The target is the ASCH domain-containing protein from Archaeoglobus profundus.

Target sequence: MRFRSLRAVSQLMRKGVVATMRNGKYHDLIGREIVIRDSRNIVFAKARVIAVFENLKVFRKLLWKYSGFESLEAWEEKARELNMGRLPKYIVLLKLTEKLKTDPLCGFESAKELLKHTV

Starting minibinder sequence: NSSEEEERRRRIRAKQAKLLIEFFKEEDDEDEKELIIELIELLIGLLAVDLKKSGVSRKEMKKILDEIAKDAPEEVKEYIDELIEELQ

The predicted pose of the binder on its target:
Amino acid sequence: MRFRSLRAVSQLMRKGVVATMRNGKYHDLIGREIVIRDSRNIVFAKARVIAVFENLKVFRKLLWKYSGFESLEAWEEKARELNMGRLPKYIVLLKLTEKLKTDPLCGFESAKELLKHTV
Amino acid sequence: NSSEEEERRRRIRAKQAKLLIEFFKEEDDEDEKELIIELIELLIGLLAVDLKKSGVSRKEMKKILDEIAKDAPEEVKEYIDELIEELQ
């Protein structure tokens, strides 16, 4: 599973859990460990698929707190931006199981902090 | 077979509920525990509606849901009883 958002990567690496919107069907992977890749397609972690939810508002209102975004609206906006104006079909809940050698945040505590130091 | 796909879907949903209960036990933050309980109850509610649509009896539904939630907090167990009564 590839992450393009540094906010989502920061959420996973700092809190050990992330919710991510996906069109892919991860239902058969529930309970299994998957490799997590950054925007350069480099593996940086392993995580277990805890649950896959239909992308209903009732689930988004709870799960946005695991998204790495400041609000439900910010999470929805980013997801639409990455998905041709539509929300993806599913929400996948992942729990961090292993950190690998690569640090996708370059030692910063958050994606927001990282962006402050990038010119 | 439609019956096999339906049974597989139920097994997946049951597995998710059990994993969320384990996630709840591993979490120390009370606000996050509350959030996880809400997720568990929403998932159990969807499973119960699906079981009712499949013609599962009230007694058998209670047996299935109680097994899934055997290690869950008392709040979830109470919710199951209320849910089964409402799905009359």

All structures and binding effects described here are computed predictions rather than measurements.

The first candidate is Leu19Ser, in the binder's first helix, where leucine rests against target Ile30 and Ile50. The variant's predicted binding far outperforms that of the starting design. Serine hydrogen-bonds to the backbone of target Ile50, and binder Leu20 gains contact with target Ala51 and Phe53. A small polar side chain probably lets the helix settle against this strand. This becomes the working design.

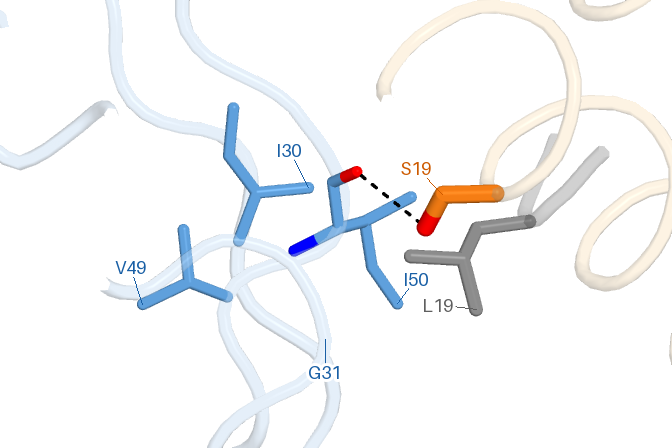
Leu19Ser beside target Ile30 and Ile50, with the old side chain gray, the new one orange and target residues blue. Only one of the repeated predictions is pictured each time, with dashes for its possible hydrogen bonds; the text follows the consensus of the predictions, so the two can differ.

One turn away, Gln16Ser replaces a glutamine that touches target Ile30, Ala51 and Val52 and hydrogen-bonds to the Val52 backbone. Taken alone, this mutation may well tighten binding, according to the prediction. Serine keeps the hydrogen bond and the Ala51 contact, suggesting that a shorter side chain does the essential job with less crowding. The mutation is carried forward.

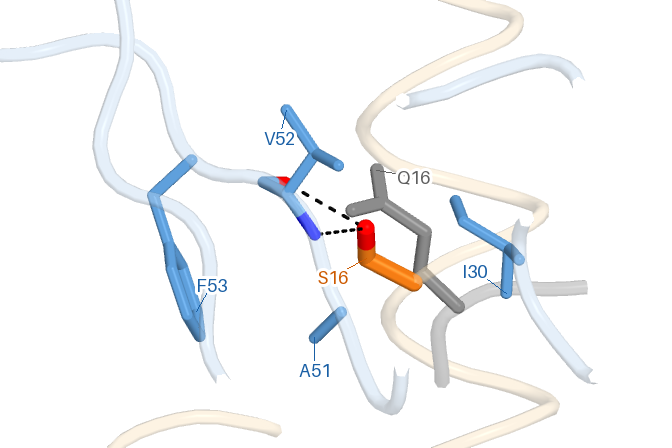
Gln16Ser near target Ile30, Ala51 and Val52.

Leu46Val shortens a second-helix residue that leans on target Phe59. If the working design is mutated this way, it is expected to bind less strongly. Valine still reaches Phe59, but may cover the ring less well, and its branching near the backbone is less suited to a helix. Leu46 stays.

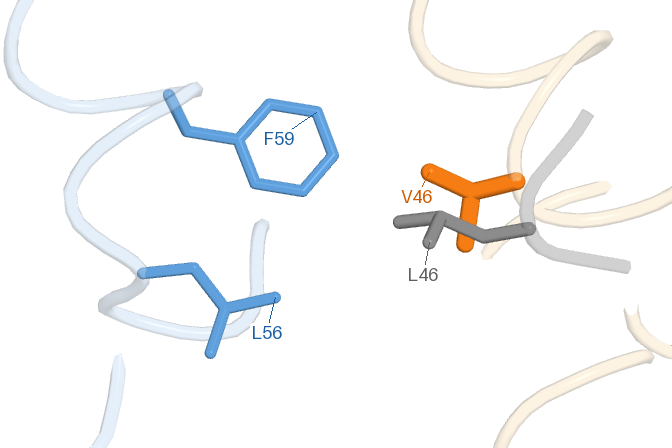
Leu46Val near target Leu56 and Phe59.

The next candidate combines Ser16Ala, Glu38Leu, Leu42Val and Leu43Phe. Beforehand, Ser16 bonds to the target strand, Glu38 touches target Leu62, Leu42 meets target Phe59, and Leu43 meets both Phe53 and Phe59. With these mutations, the binder ends up with far weaker predicted binding. It adopts a different pose, in which Ala16 and Phe43 have no stable contacts, Leu38 touches target Leu62 and Tyr66, and Val42 moves to Phe53. No single mutation can be blamed, and none is kept.

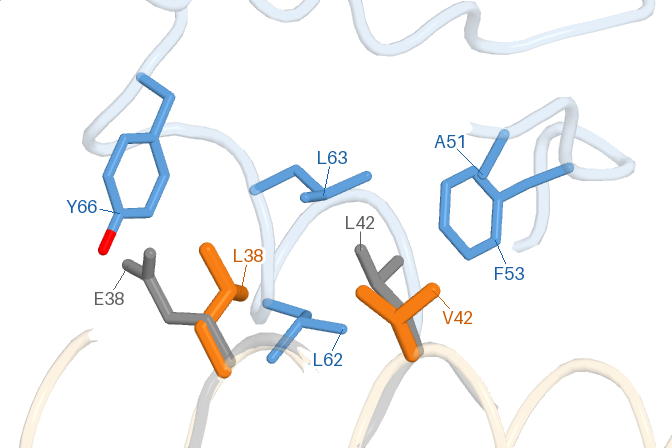
Leu42Val and Glu38Leu near target Phe53, Leu62 and Tyr66, with the old binder laid onto the new pose.

Leu43Tyr puts an aromatic ring in place of the leucine against target Phe53 and Phe59. Its predicted binding falls far short of the working design's. Tyrosine keeps both contacts and adds a hydrogen bond to the target Val52 backbone, but binder Ile12 loses Val52 and binder Leu39 loses Phe59. The larger ring may disturb neighboring packing more than the bond can repay.

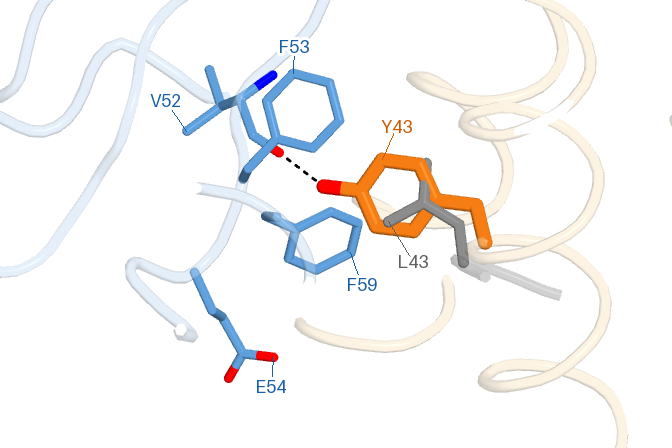
Leu43Tyr near target Val52, Phe53 and Phe59.

Leu43Thr tries a smaller, polar residue against the same two phenylalanines. On its own, it may well loosen binding, the model suggests. Threonine only grazes the rings, so it probably leaves this hydrophobic patch underfilled.

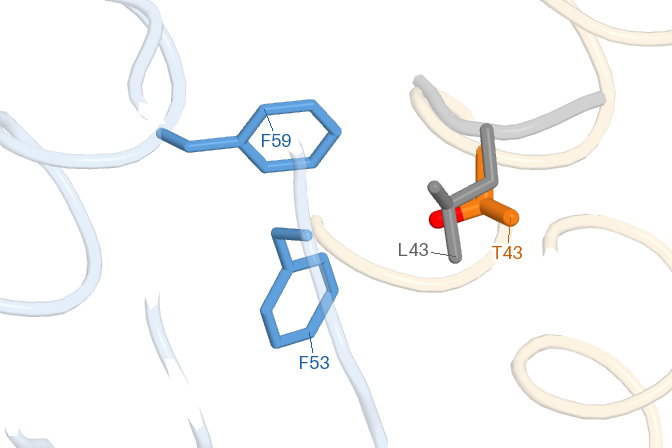
Leu43Thr beside target Phe53 and Phe59.

Arg8Glu, Arg9Gln, Arg11Glu and Lys25Asn come together in the first helix. Arg8 touches target His27 and sits near the like charge of target Lys25, Arg9 touches target Glu54, Arg11 brushes His27, and the binder's own Lys25 has no stable contact. If the binder takes all four, it is predicted to bind about as strongly as before. Glu8 forms a salt bridge with target Lys25, while the other three positions keep much the same contacts. Water may weaken the benefit of such a charge pair. The working design is unchanged.

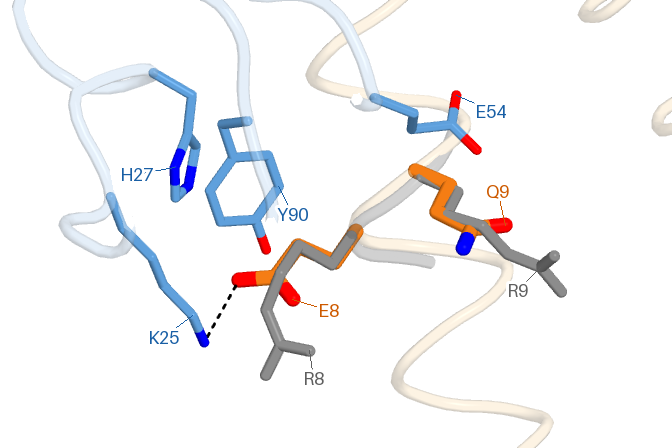
Arg8Glu and Arg9Gln near target Lys25, His27 and Glu54.

Another candidate isolates Arg8Glu, again replacing the arginine beside target Lys25 and His27. As for binding, the binder is expected to do about as well as before. Here glutamate touches and hydrogen-bonds to His27. Removing the apparent repulsion seems insufficient by itself, and the mutation is not adopted.

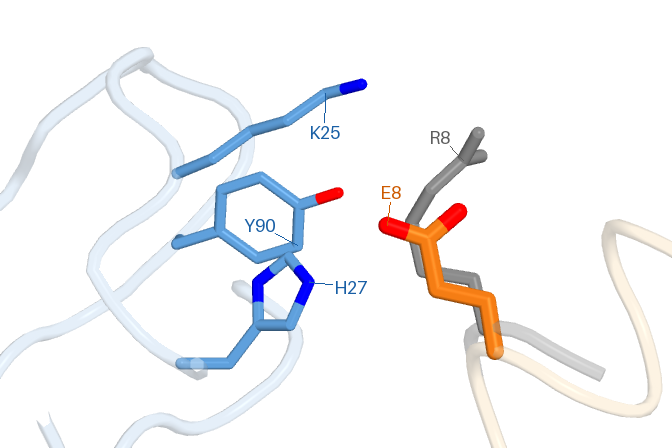
Arg8Glu near target Lys25 and His27.

Asp31Glu lengthens a second-helix residue with no lasting target contact. The variant's computed binding parallels that of the working design. Glutamate also stays clear of the target and preserves the charge, which likely explains the indifference. Asp31 remains for now.

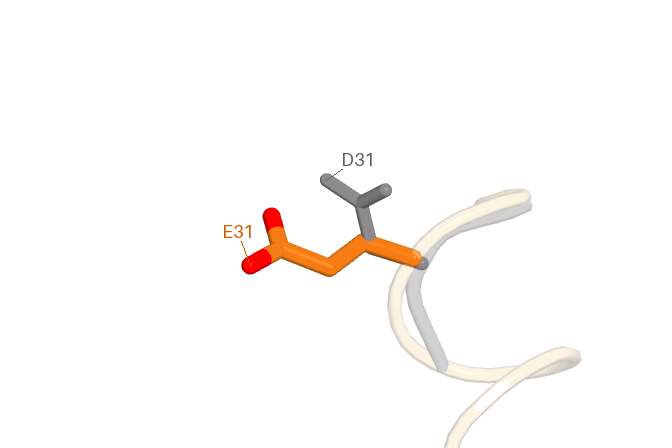
Asp31Glu, with no target residue close enough to be drawn.

Ser19Leu restores the original leucine in place of the serine bonded to the target Ile50 backbone. By itself, it may well make binding far weaker, according to the prediction. Leucine regains contact with target Ile30 and Ile50 but cannot make the side-chain hydrogen bond. This supports the idea that a close polar fit matters more here than hydrophobic bulk, and Ser19 stays.

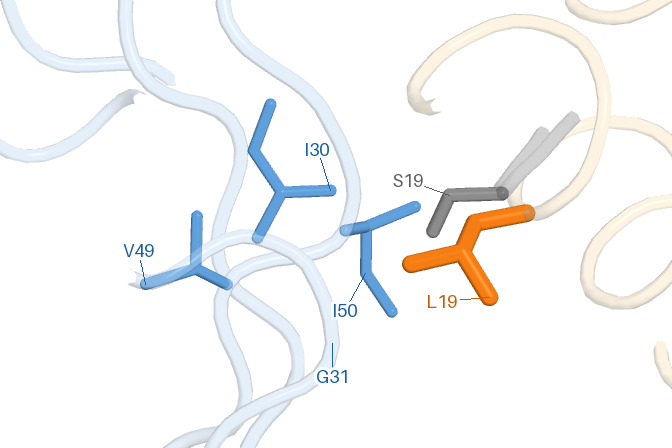
Ser19Leu beside target Ile30 and Ile50.

Leu43Ala trims the side chain lying against target Phe53 and Phe59 to a methyl group. If so mutated, the binder is expected to bind much less strongly. Alanine holds no contact with either ring. Together with tyrosine and threonine, this suggests a site that needs filling, but by something of leucine's size and shape.

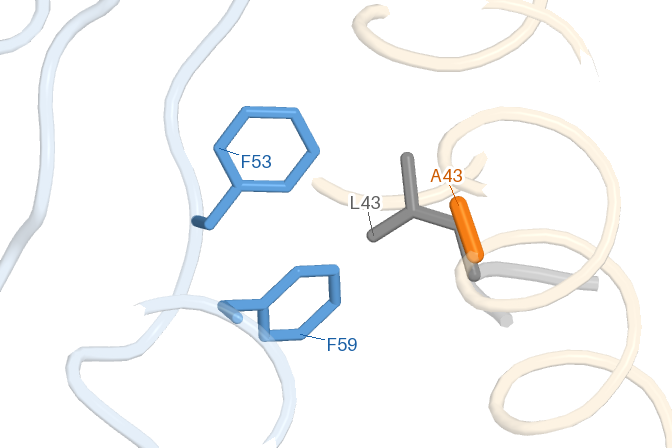
Leu43Ala beside target Phe53 and Phe59.

Leu35Tyr changes a second-helix leucine resting on target Leu62 and Tyr66. With this mutation, the binder ends up binding worse in the prediction. Tyrosine hydrogen-bonds to the Leu62 backbone and touches target Leu62 and Lys65, while binder Glu32 gains a salt bridge to Lys65. However, position 35 loses Tyr66 and binder Leu39 loses target Phe59, so the new polar contacts may come at the expense of better packing.

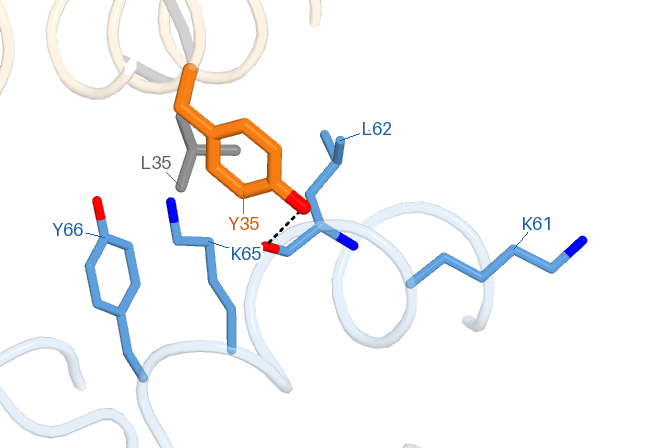
Leu35Tyr near target Leu62, Lys65 and Tyr66.

Leu39Glu introduces a charge where leucine nestles among target Phe53, Phe59, Leu62 and Leu63. This variant's modelled binding underperforms the working design's by a wide margin. Glutamate hydrogen-bonds to target Tyr66 and keeps all those neighbors except Phe59. One bond probably cannot offset the cost of stripping water from a carboxylate in such oily surroundings.

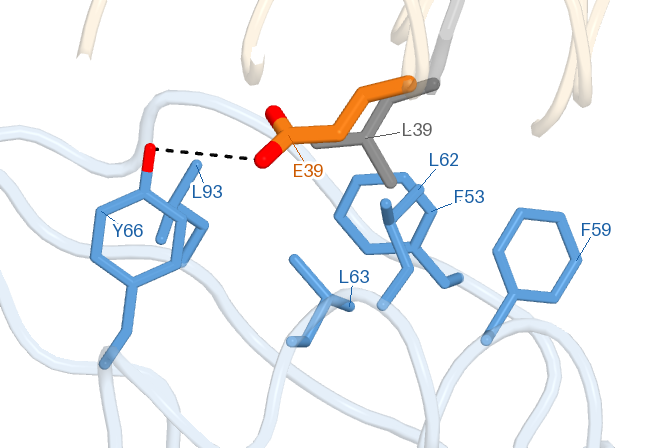
Leu39Glu among target Phe53, Phe59, Leu62, Leu63 and Tyr66.

The next candidate joins Arg8Glu, Ile12Thr, Lys15Ala and Asp31Glu. Arg8 lies by target Lys25 and His27, Ile12 touches target His27 and Val52, Lys15 skims target His27, Asp28 and Ile30, and Asp31 has no stable contact. Taken together, the mutations may well give tighter binding, the model indicates. Glu8 forms a salt bridge with Lys25, Thr12 keeps both contacts, Ala15 settles on Ile30, and binder Leu20 gains target Ile50. Since Arg8Glu and Asp31Glu were each neutral alone, the smaller residues at 12 and 15 may help the helix fit, although neither is tested separately. All four enter the working design.

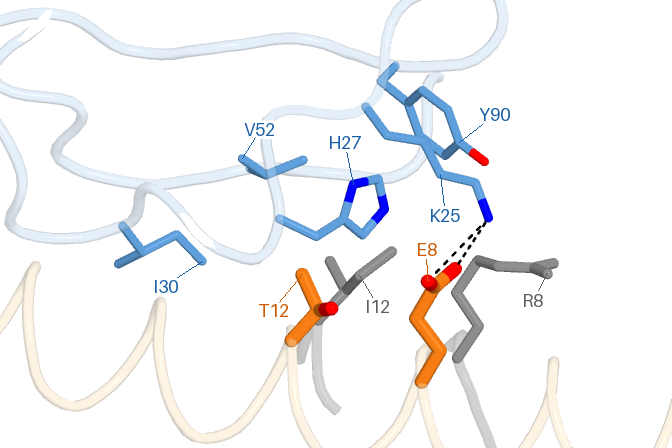
Ile12Thr and Arg8Glu near target Lys25, His27 and Val52.

Glu26Lys, Glu32Ala, Ile36Gln and Leu39Phe follow as a group. Glu26 forms salt bridges with target Arg48 and Lys95, Glu32 and Ile36 brush target Tyr66, and Leu39 touches target Phe53, Leu62 and Leu63. If the binder receives these mutations, it is predicted to bind far less strongly. Lys26 loses both bridges, and although Phe39 adds Tyr66, binder Leu20, Phe23 and Leu35 each lose a contact. Charge reversal and crowding are both plausible causes. The group is discarded.

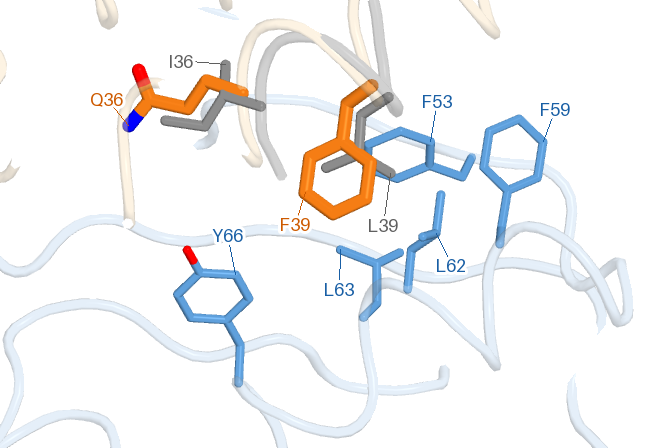
Leu39Phe and Ile36Gln near target Phe53, Leu62, Leu63 and Tyr66.

Another candidate carries Ala15Thr, Leu35Thr, Leu39Phe and Leu43Phe. Ala15 touches target Ile30, while the three leucines cover target Phe53, Phe59, Leu62, Leu63 and Tyr66. As for this set, the binder ends up with much poorer computed binding. Thr15 keeps Ile30 and Phe39 adds Tyr66, but Thr35 loses Leu62 and Phe43 loses Phe59. The second helix may no longer fit its patch, though the individual effects cannot be separated.

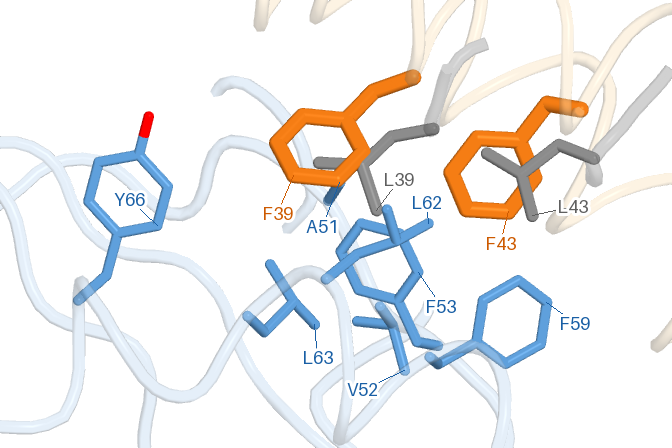
Leu39Phe and Leu43Phe near target Phe53, Phe59, Leu62 and Tyr66.

Glu8Gln, Glu26Asn, Leu39Tyr and Leu43Glu together replace the glutamates paired with target Lys25, Arg48 and Lys95, along with two leucines around target Phe53. The variant's predicted binding lags far behind the working design's. The model cannot place it reliably on the target, so its contacts are unknown. Losing salt bridges while making the hydrophobic face more polar could account for this.

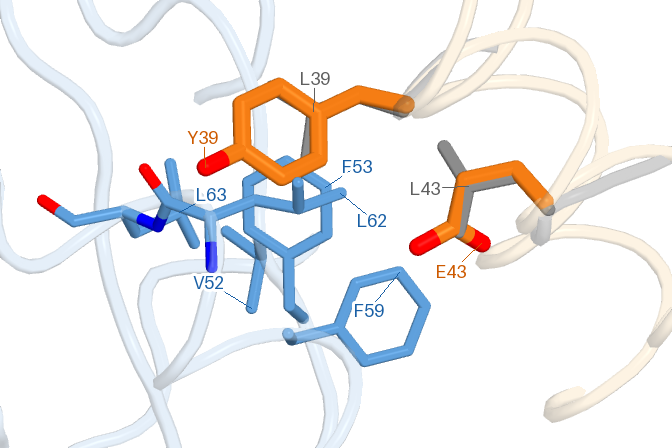
Leu39Tyr and Leu43Glu near target Phe53, Phe59 and Leu62, with the variant laid onto the earlier design's pose.

The best design overall carries Arg8Glu, Ile12Thr, Lys15Ala, Gln16Ser, Leu19Ser and Asp31Glu. It has a confidently modelled interface and is predicted to bind far better than the starting design.

Final sequence: NSSEEEEERRRTRAASAKSLIEFFKEEDDEEEKELIIELIELLIGLLAVDLKKSGVSRKEMKKILDEIAKDAPEEVKEYIDELIEELQ

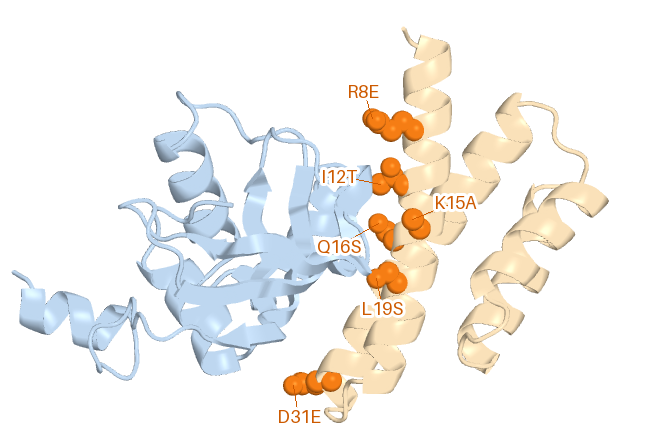
The final complex, with the target pale blue, the binder pale orange and side chains that differ from the start shown as orange spheres.

For this target, the predictions favor small side chains where the first helix meets the target strand, especially serines at binder positions 16 and 19 that hydrogen-bond to the backbone of target Val52 and Ile50. Binder Leu20 and Phe23 supply hydrophobic packing alongside them. Thr12, Ala15 and the salt bridges from binder Glu8 and Glu26 belong to the best design, but evidence of their benefit comes only from combined mutations.

On the second helix, the predictions favor leucines at positions 35, 39, 43 and 46, which join Leu42 in covering target Phe53, Phe59, Leu62, Leu63 and Tyr66. They argue against leucine at 19, a charge at 39, shorter side chains at 43 or 46, and tyrosine at 35 or 43, even when the replacement adds a hydrogen bond.